Student: How does an antibody grip a surface that mixes oily side chains and prolines with charges of both signs? That is the problem at this site on the mRNA-degrading endonuclease toxin of a MazEF toxin-antitoxin module, from Thermomonosporaceae.

The target sequence is: MRRGEIWRIKGPLRREHIVLVVGSDALAKMYPTVQVVPIFDPGTARDTLVTVTLPDKPRAGVALVPGVHPVRREDAPLERLGQVDADVMDRVDIALRAVFDL

The starting antibody Fv is: VH: EVQLVESGGGLIQPGGSLRLSCAASGLTISNIGMSWVRQAPGKGLEWVSVIFRVGYPLYADSVKGRFTISRDNSKNTLYLQMNSLRAEDTAVYYCARQDWDFISWGQGTLVTVSS VL: DIQMTQSPSSLSASVGDRVTITCQASQDISTDLNWYQQKPGKAPKLLIYDADYLLTGVPSRFSGSGSGTDFTFTISSLQPEDIATYYCQQSVYGIMTFGQGTRLEIK

The predicted pose of the binder on its target:
Amino acid sequence: MRRGEIWRIKGPLRREHIVLVVGSDALAKMYPTVQVVPIFDPGTARDTLVTVTLPDKPRAGVALVPGVHPVRREDAPLERLGQVDADVMDRVDIALRAVFDL
Amino acid sequence: EVQLVESGGGLIQPGGSLRLSCAASGLTISNIGMSWVRQAPGKGLEWVSVIFRVGYPLYADSVKGRFTISRDNSKNTLYLQMNSLRAEDTAVYYCARQDWDFISWGQGTLVTVSS
Amino acid sequence: DIQMTQSPSSLSASVGDRVTITCQASQDISTDLNWYQQKPGKAPKLLIYDADYLLTGVPSRFSGSGSGTDFTFTISSLQPEDIATYYCQQSVYGIMTFGQGTRLEIK
């Protein structure tokens, strides 16, 4: 799981979730977890300063940035769905700064 | 076993303030999101607020600017500070864990805003 | 904002009947829909998550189906203990919308 990738992962209640990897690739190599942001289907969350609307490719949706949380790299991943472009990650970074008041 | 116990409800006049508490056991509230949901007498469920794992809060429009969600991780306790209370804020207030779904709810605490 | 509309608002049925409650979302929410049971004086209880997955310990007479905007909750054979108000709920990690509820009574 690398920064900017979209993955289907195993979540609680055996439920599958779609996430965007936002954690540093360098830190992910050093630790068993990587930071991810949950993705919901288009139109299921309102656009705010802390949500990011994703392009149709590789997977349309809304990234809910305050939901950032660690997942275990060895247990959680089920399927890689693709990667978002750098401009999307720039918008995610702006939202992360807003969440942390930076 | 997860347990959530709300307290701090009561009778208050319009314009007053009240702080609700939700003591958690069986989970660490700093690891997940926590929410407040209310239910006016005889009415349906209404989401009030969430504090995400990272400490970022969101509010329903009906309470924004008047209510403040917070937590004390050392006490494993969630709070809702309610200011400028109105009659329409009369409800049972539940706390709930927000880990994708509302699996665990407290028993609720009643807030009555009346002259 | 997403609106969740339940039908009917109230329902009266006999023990053994099949009961169906519907929930309509104002936008496509895929399968991000839960069903809750609330008995008088109690907190809501999650029965079904992700449209059709029964939570462990929920009786098999309860089921859910649907995707997109139209969802159905079914009790295959109504029991006396099923008297409650039922809510659909769209959940987006910490931001949630409830239907207005369906009050279910025994004839």
């Amino acid at each position: 799981m690398r920064r900017g990738e979209i993955w289907r992962i195993k979540g609680p209640l055996r439920r599958e979730h779609i996430v965007l990897v936002v954690g540093s690739d360098a830190l992910a190599k050093m630790y068993p977890t990587v930071q991810v942001v949950p993705i919901f289907d288009p139109g299921t969350a309102r656009d705010t300063l802390v949500t990011v609307t994703l392009p149709d490719k590789p997977r349309a949706g809304v990234a809910l940035v305050p939901g950032v949380h660690p997942v275990r790299r060895e247990d959680a991943p089920l399927e890689r769905l693709g990667q978002v472009d750098a401009d999307v990650m720039d918008r995610v970074d702006i939202a992360l700064r807003a969440v942390f008041d930076l | 076993e997860v347990q959530l116990v709300e307290s701090g409800g009561g009778l208050i006049q319009p314009g007053g303030s009240l702080r609700l508490s939700c003591a958690a056991s069986g989970l660490t509230i700093s690891n997940i999101g926590m929410s407040w949901v209310r239910q006016a007498p005889g009415k349906g469920l209404e989401w009030v607020s969430v504090i995400f794992r990272v400490g970022y809060p969101l509010y329903a429009d009906s309470v924004k600017g008047r209510f403040t969600i917070s937590r004390d991780n050392s006490k494993n306790t969630l709070y809702l500070q309610m200011n400028s209370l109105r009659a329409e804020d009369t409800a049972v207030y539940y706390c709930a864990r927000q880990d994708w779904d509302f699996i665990s709810w407290g028993q609720g605490t009643l807030v009555t805003v009346s002259s | 904002d997403i609106q969740m509309t339940q039908s009917p608002s109230s329902l009266s049925a006999s023990v053994g009947d099949r009961v169906t409650i519907t929930c309509q979302a104002s936008q496509d929410i895929s399968t991000d829909l839960n069903w809750y049971q609330q008995k008088p004086g109690k907190a809501p209880k999650l029965l079904i998550y992700d449209a059709d997955y029964l939570l462990t310990g929920v009786p098999s007479r309860f089921s859910g189906s649907g995707s997109g905007t139209d969802f159905t909750f079914t009790i295959s054979s109504l029991q006396p203990e099923d008297i409650a108000t039922y809510y659909c709920q769209q959940s987006v990690y910490g931001i949630m919308t409830f239907g207005q509820g369906t009050r279910l009574e025994i004839k």

Tutor: It has to cover the nonpolar patches while leaving polar groups with partners or water. All the structures and outcomes we discuss are computed, and none has been checked by experiment. H: and L: mark the antibody's heavy and light chains, each numbered sequentially, and residues without a prefix belong to the target.

Student: The first round tries H:F52W in CDR-H2, where the phenylalanine rests on L64 and P66. Would that compromise the binder's hold?

Tutor: Yes, the predicted hold is far weaker, and no reliable binding arrangement emerges. The larger indole may not fit where the phenyl ring sits. The starting design remains the current lead.

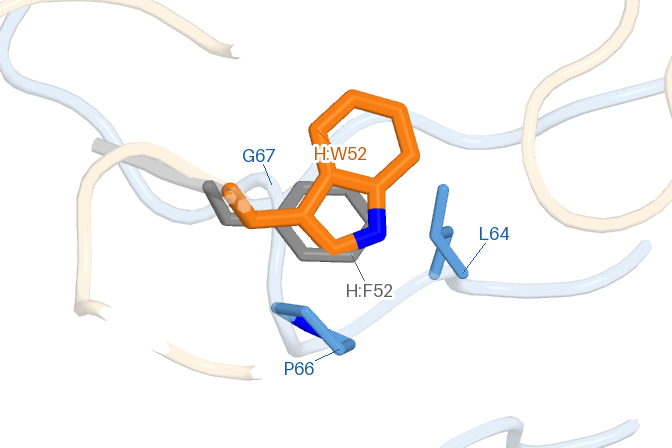
H:F52W beside target L64, P66 and G67, with the old side chain gray, the new one orange and target residues blue, as in all close-ups. In every panel, a dashed line is a polar contact in that particular model; the description keeps to bonds found in a majority of the models.

Student: L:S91 in CDR-L3 only grazes F40. L:S91D: keep or toss, binding-wise?

Tutor: Either, as predicted binding is about the same, so the current lead stays. The aspartate also just brushes F40, which suggests this position contributes little directly.

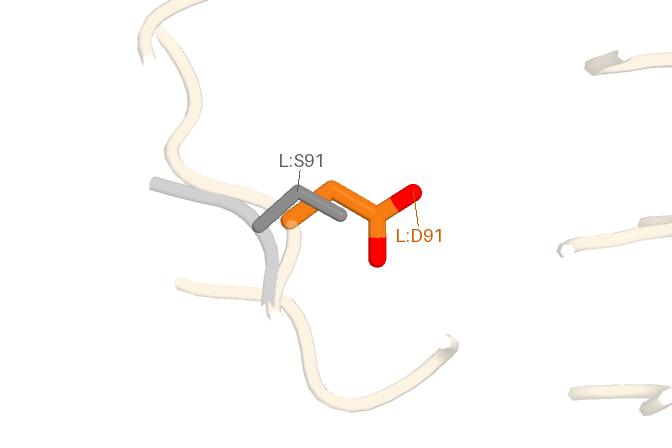
L:S91D, with no target residue near enough to be drawn.

Student: H:W100 in CDR-H3 lies against P12, H17, P38 and F40. Is the H:W100Y variant worse at binding than the current lead?

Tutor: No, it is predicted to be about equivalent, and it is not adopted. Tyrosine keeps P12 and H17, gives up P38 and F40, and both touches and hydrogen-bonds to H69. The new bond may offset the lost nonpolar contact.

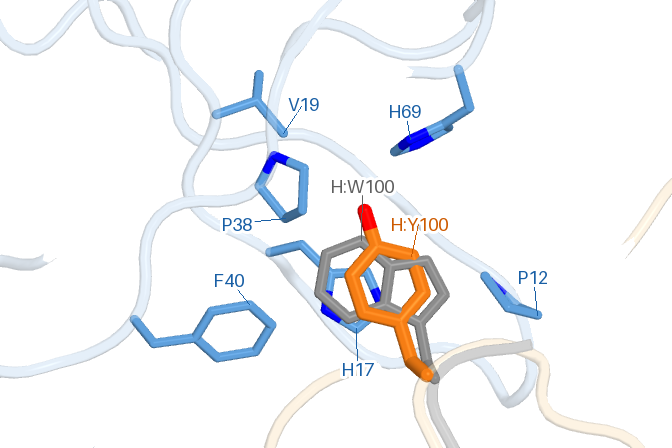
H:W100Y among target P12, H17, P38, F40 and H69.

Student: Back to H:F52, on L64 and P66. Would H:F52M loosen the hold?

Tutor: Yes, it is expected to. Methionine still reaches both residues, so the contacts alone don't explain the loss. Perhaps a flexible chain matches this surface less well than a rigid phenyl ring.

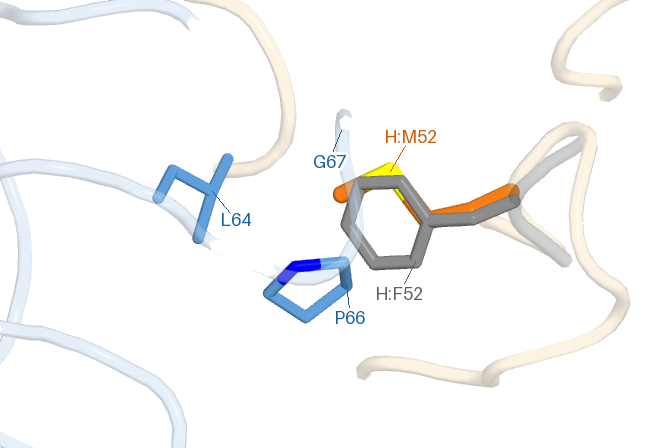
H:F52M near target L64, P66 and G67.

Student: Nearby, H:V54 touches P66 and F100. Keep or toss H:V54W?

Tutor: Toss; modelled binding worsens. Tryptophan retains F100 and hydrogen-bonds to the V68 backbone, but loses P66. It is probably too bulky to settle where valine does.

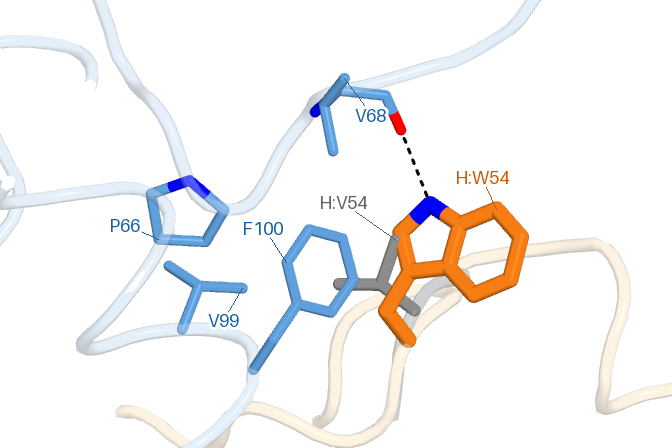
H:V54W with target P66, V68, V99 and F100.

Student: H:F52Q puts an amide in place of the ring on L64 and P66. Does that variant bind worse than the current lead?

Tutor: Yes, far worse by prediction, with no trustworthy placement on the target. An amide is likely a poor partner for leucine and proline side chains, which cannot replace its hydrogen bonds to water.

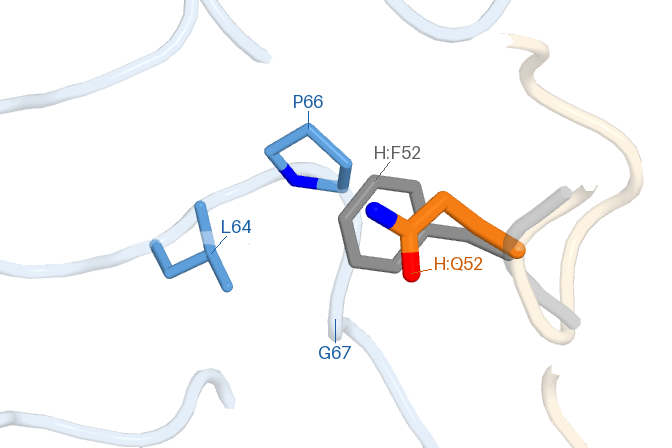
H:F52Q next to target L64, P66 and G67.

Student: This round combines H:L58F, L:D28L, L:S91D and L:V92Q. H:L58 has no stable contact, L:D28 skims P42 and T44, L:S91 skims F40, and L:V92 sits against F40 and T44. Would the set compromise the hold?

Tutor: Unlikely; the predicted hold tightens, and all four enter the current lead. H:F58 covers D47, V50 and L64. L:Q92 keeps F40 and hydrogen-bonds to both the backbone and side chain of D41. L:L28 barely reaches D41, and L:D91 still only brushes F40. Added packing and polar pairing could both help, but no single mutation can take the credit.

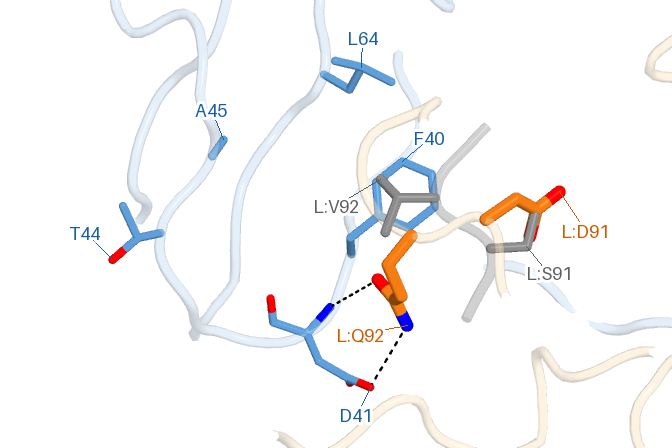
L:V92Q and L:S91D near target F40, D41, T44, A45 and L64.

Student: That H:F58 ring now lies on D47, V50 and L64. H:F58T: keep or toss?

Tutor: Either; computed binding hardly changes, and phenylalanine stays. Threonine loses those contacts and merely grazes R46. So the ring seems dispensable, and it is unlikely to explain the previous gain by itself.

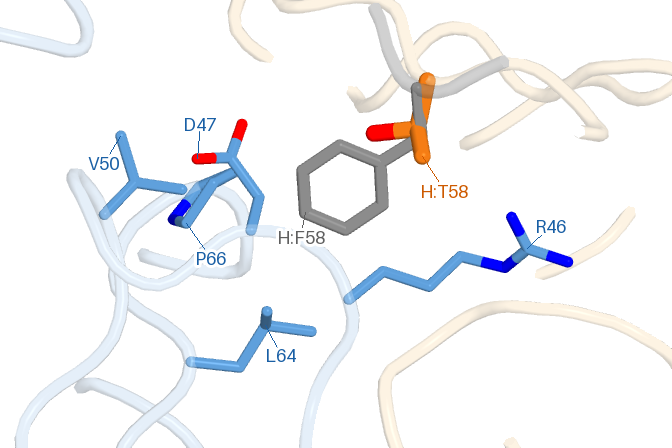
H:F58T with target R46, D47, V50, L64 and P66.

Student: Is H:F52N, again replacing the ring on L64 and P66, worse than the current lead?

Tutor: Yes, it is predicted to be much worse, and the complex has no dependable structure. Asparagine is short as well as polar. Taken with tryptophan, methionine and glutamine, it suggests that both shape and nonpolar character matter here.

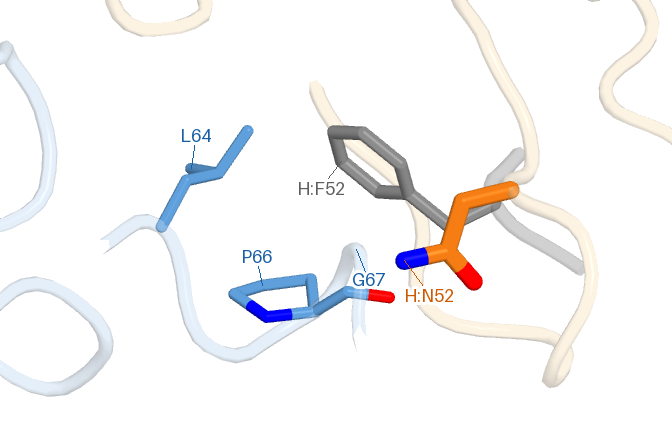
H:F52N, laid onto the earlier design's pose, beside target L64, P66 and G67.

Student: H:F102 in CDR-H3 scarcely touches L13. Would H:F102Y weaken the hold?

Tutor: Unlikely; the modelled hold strengthens, and this becomes the current lead. The tyrosine has no persistent contact with the target, so contacts don't explain the gain. An effect on the loop's shape is only a guess.

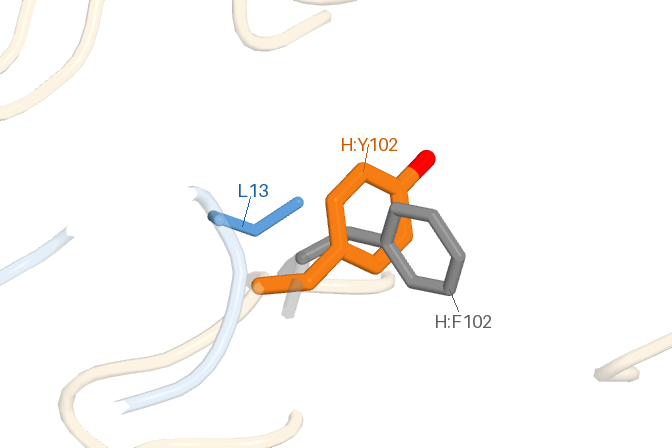
H:F102Y near target L13.

Student: Next come H:V54I, H:Y59F and L:Q92K together. In the current lead, H:V54 meets P66, V99 and F100, H:Y59 has a backbone hydrogen bond with R46, and L:Q92 touches F40 and bonds to the D41 backbone. Keep or toss?

Tutor: Toss; predicted binding falls sharply. H:I54 adds V68, but H:F59 loses R46, and L:K92 lies on F40 and T44 without bonding to D41. L:Y93 also loses its bonds to the D41 and P42 backbone, and H:Y56 its bond to D47. The eroded hydrogen bonding may be the cause, though the three mutations cannot be separated.

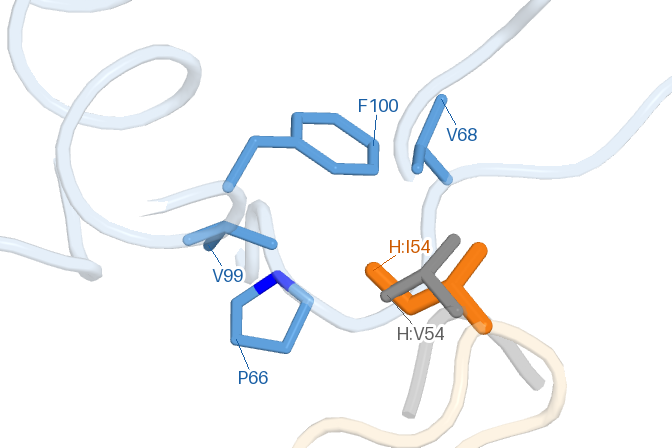
H:V54I among target P66, V68, V99 and F100.

Student: L:D50 in CDR-L2 lies against R15 and forms a salt bridge with it. Is the L:D50T variant the poorer binder?

Tutor: No, the prediction is about level, and the current lead stands. Threonine hydrogen-bonds to R15 instead, so a neutral polar group appears to be enough here.

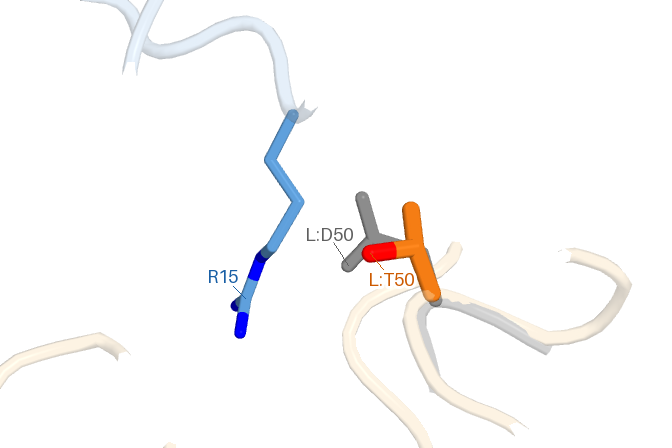
L:D50T facing target R15.

Student: Now take H:F52M, H:V54M and H:D101I. H:F52 sits on L64 and P66, H:V54 on P66, V99 and F100, and H:D101 just brushes L13 and R15. Would these compromise the hold?

Tutor: Yes, severely, according to the prediction, which finds no convincing way to dock this variant. H:F52M is unfavorable alone and probably contributes, but the share of the other two is unknown.

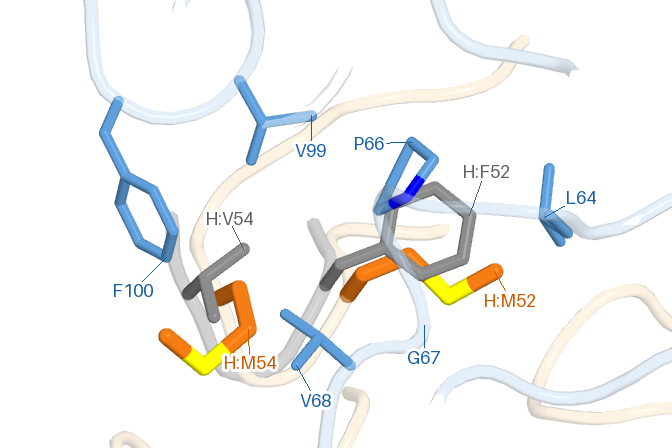
H:V54M and H:F52M by target L64, P66, G67, V68, V99 and F100.

Student: What about H:F52Y, H:F58K, L:Y49M and L:Y93K? H:F52 covers L64 and P66, and H:F58 covers D47, V50 and L64. L:Y49 touches L13 and R15 and bonds to the L13 backbone. L:Y93 lies along F40, G43, T44, A45 and V62, bonding to the backbone from D41 to G43. Keep or toss?

Tutor: Toss; expected binding is far worse, with no credible bound structure. Three aromatic rings disappear and another gains a hydroxyl, which plausibly disrupts packing across the site. We cannot tell which change matters most.

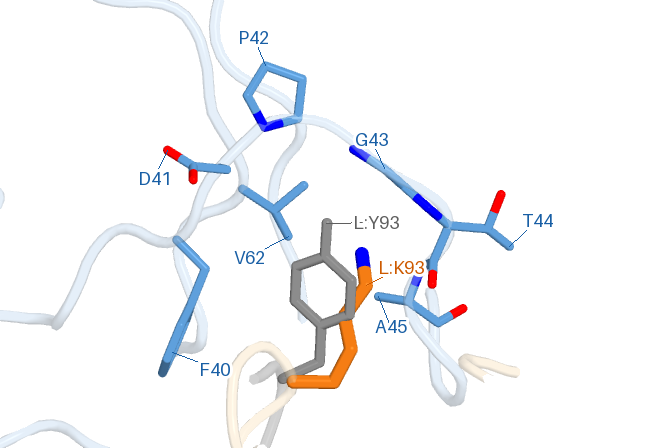
L:Y93K, laid onto the earlier design's pose, with target F40, D41, P42, G43, T44, A45 and V62.

Student: H:R53 in CDR-H2 leans on P70. Does H:R53I bind less well than the current lead?

Tutor: Yes, it is predicted to be worse. Isoleucine makes no lasting contact, perhaps because it lacks arginine's reach. Farther away, H:Y59 loses its hydrogen bond and H:D61 its salt bridge with R46, hinting that the whole antibody shifts a little.

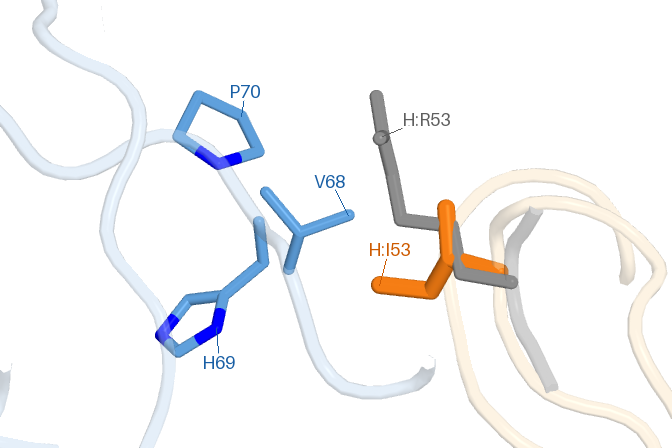
H:R53I near target V68, H69 and P70.

Student: Another round joins H:F52M, L:I29L and L:Y49L. H:F52 rests on L64 and P66, L:I29 grazes D41, and L:Y49 contacts L13 and R15, including that bond to the L13 backbone. Would the hold suffer?

Tutor: Yes, the computed hold is much weaker. H:M52 keeps only P66, L:L49 keeps only R15, and L:L29 still just grazes D41. The H:Y59 and H:D61 links to R46 go too. Thinner coverage of L64 and L13 is a reasonable explanation, though the blame cannot be divided.

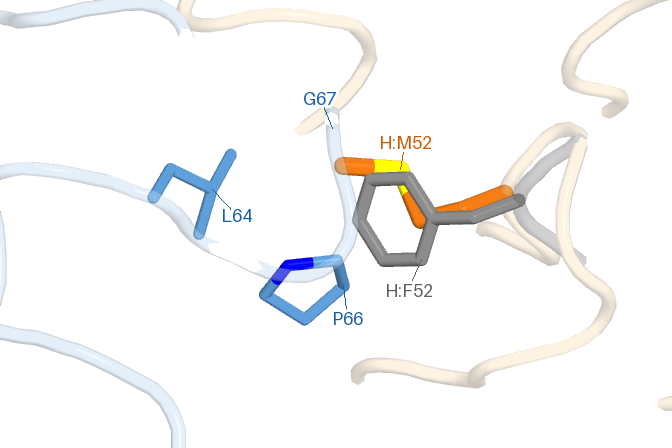
H:F52M alongside target L64, P66 and G67.

Student: Consider H:V54L, L:L28D, L:S30D and L:Y93D. H:V54 touches P66, V99 and F100, L:L28 skims D41, and L:S30 has a backbone hydrogen bond with D41. L:Y93 spans the stretch from F40 to A45, plus V62. Keep or toss?

Tutor: Toss; predicted binding drops steeply, and no reliable complex forms in the model. The new carboxylates would gather near the acidic D41, while the tyrosine's broad contact vanishes. Repulsion and lost packing are both plausible, and H:V54L may play a part.

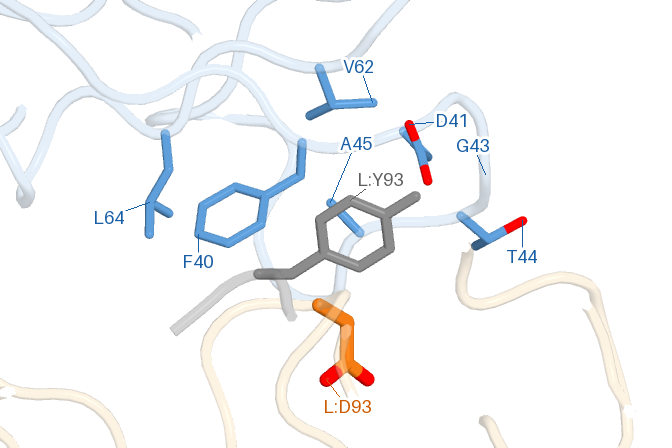
L:Y93D, laid onto the earlier design's pose, with target F40, D41, G43, T44, A45, V62 and L64.

Student: Then there are H:I103T, L:I29V and L:D50T. H:I103 in CDR-H3 has no regular contact, L:I29 grazes D41, and L:D50 is salt-bridged to R15. Is this variant worse than the current lead?

Tutor: No, it is predicted to be better, and all three are carried forward. H:T103 meets L13, L:V29 still hardly touches D41, and L:T50 rests against R15. L:S30 adds a hydrogen bond to D41, while L:Y49 loses its bond to the L13 backbone. Since L:D50T alone is neutral, the gain may come from the other two or from the combination.

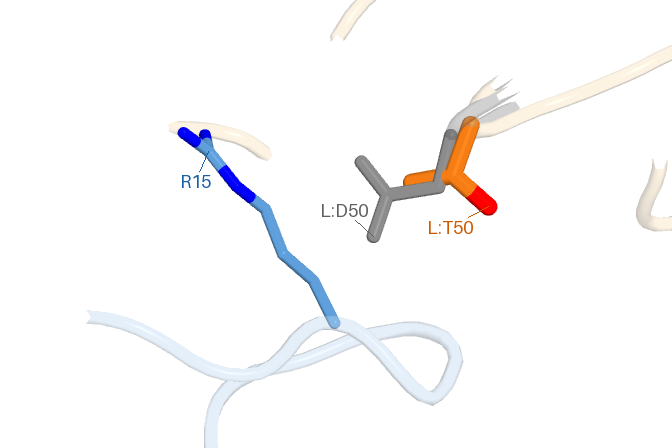
L:D50T against target R15.

Student: Which design comes out best overall?

Tutor: That one. It carries H:L58F, H:F102Y, H:I103T, L:D28L, L:I29V, L:D50T, L:S91D and L:V92Q. It is predicted to bind far better than the start, with a confidently modelled interface.

Its sequence is: VH: EVQLVESGGGLIQPGGSLRLSCAASGLTISNIGMSWVRQAPGKGLEWVSVIFRVGYPFYADSVKGRFTISRDNSKNTLYLQMNSLRAEDTAVYYCARQDWDYTSWGQGTLVTVSS VL: DIQMTQSPSSLSASVGDRVTITCQASQLVSTDLNWYQQKPGKAPKLLIYTADYLLTGVPSRFSGSGSGTDFTFTISSLQPEDIATYYCQQDQYGIMTFGQGTRLEIK

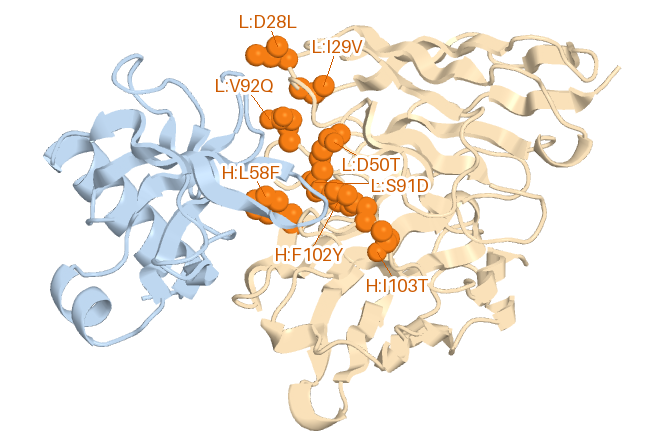
The whole final complex, with the target pale blue, the binder pale orange and side chains that differ from the start shown as orange spheres.

Student: So what does this target want from a binder?

Tutor: The predictions favor a closely fitted nonpolar cover for L64, P66 and F100. The clearest preference is phenylalanine at H:52, with compact valine at H:54 and the long arginine at H:53 reaching P70. At H:100, either tryptophan or tyrosine serves beside H17.

Around F40 and the D41 loop, they favor packing combined with neutral hydrogen bonding, as from L:Q92, L:Y93 and L:S30. L:Y49 covers L13 and R15. These positions change only in combinations, so their individual worth is less certain. In the best design, R46 pairs with H:D61 and L:D1, and R15 with L:D32, while L:50 needs no charge. H:58 and L:91 look tolerant, and tyrosine is favored at H:102 despite having no steady contact.

The predictions argue against larger, floppier or polar replacements at H:52, tryptophan at H:54 and isoleucine at H:53. More tentatively, avoid stripping the aromatic rings from L:49 and L:93 or crowding negative charge around D41.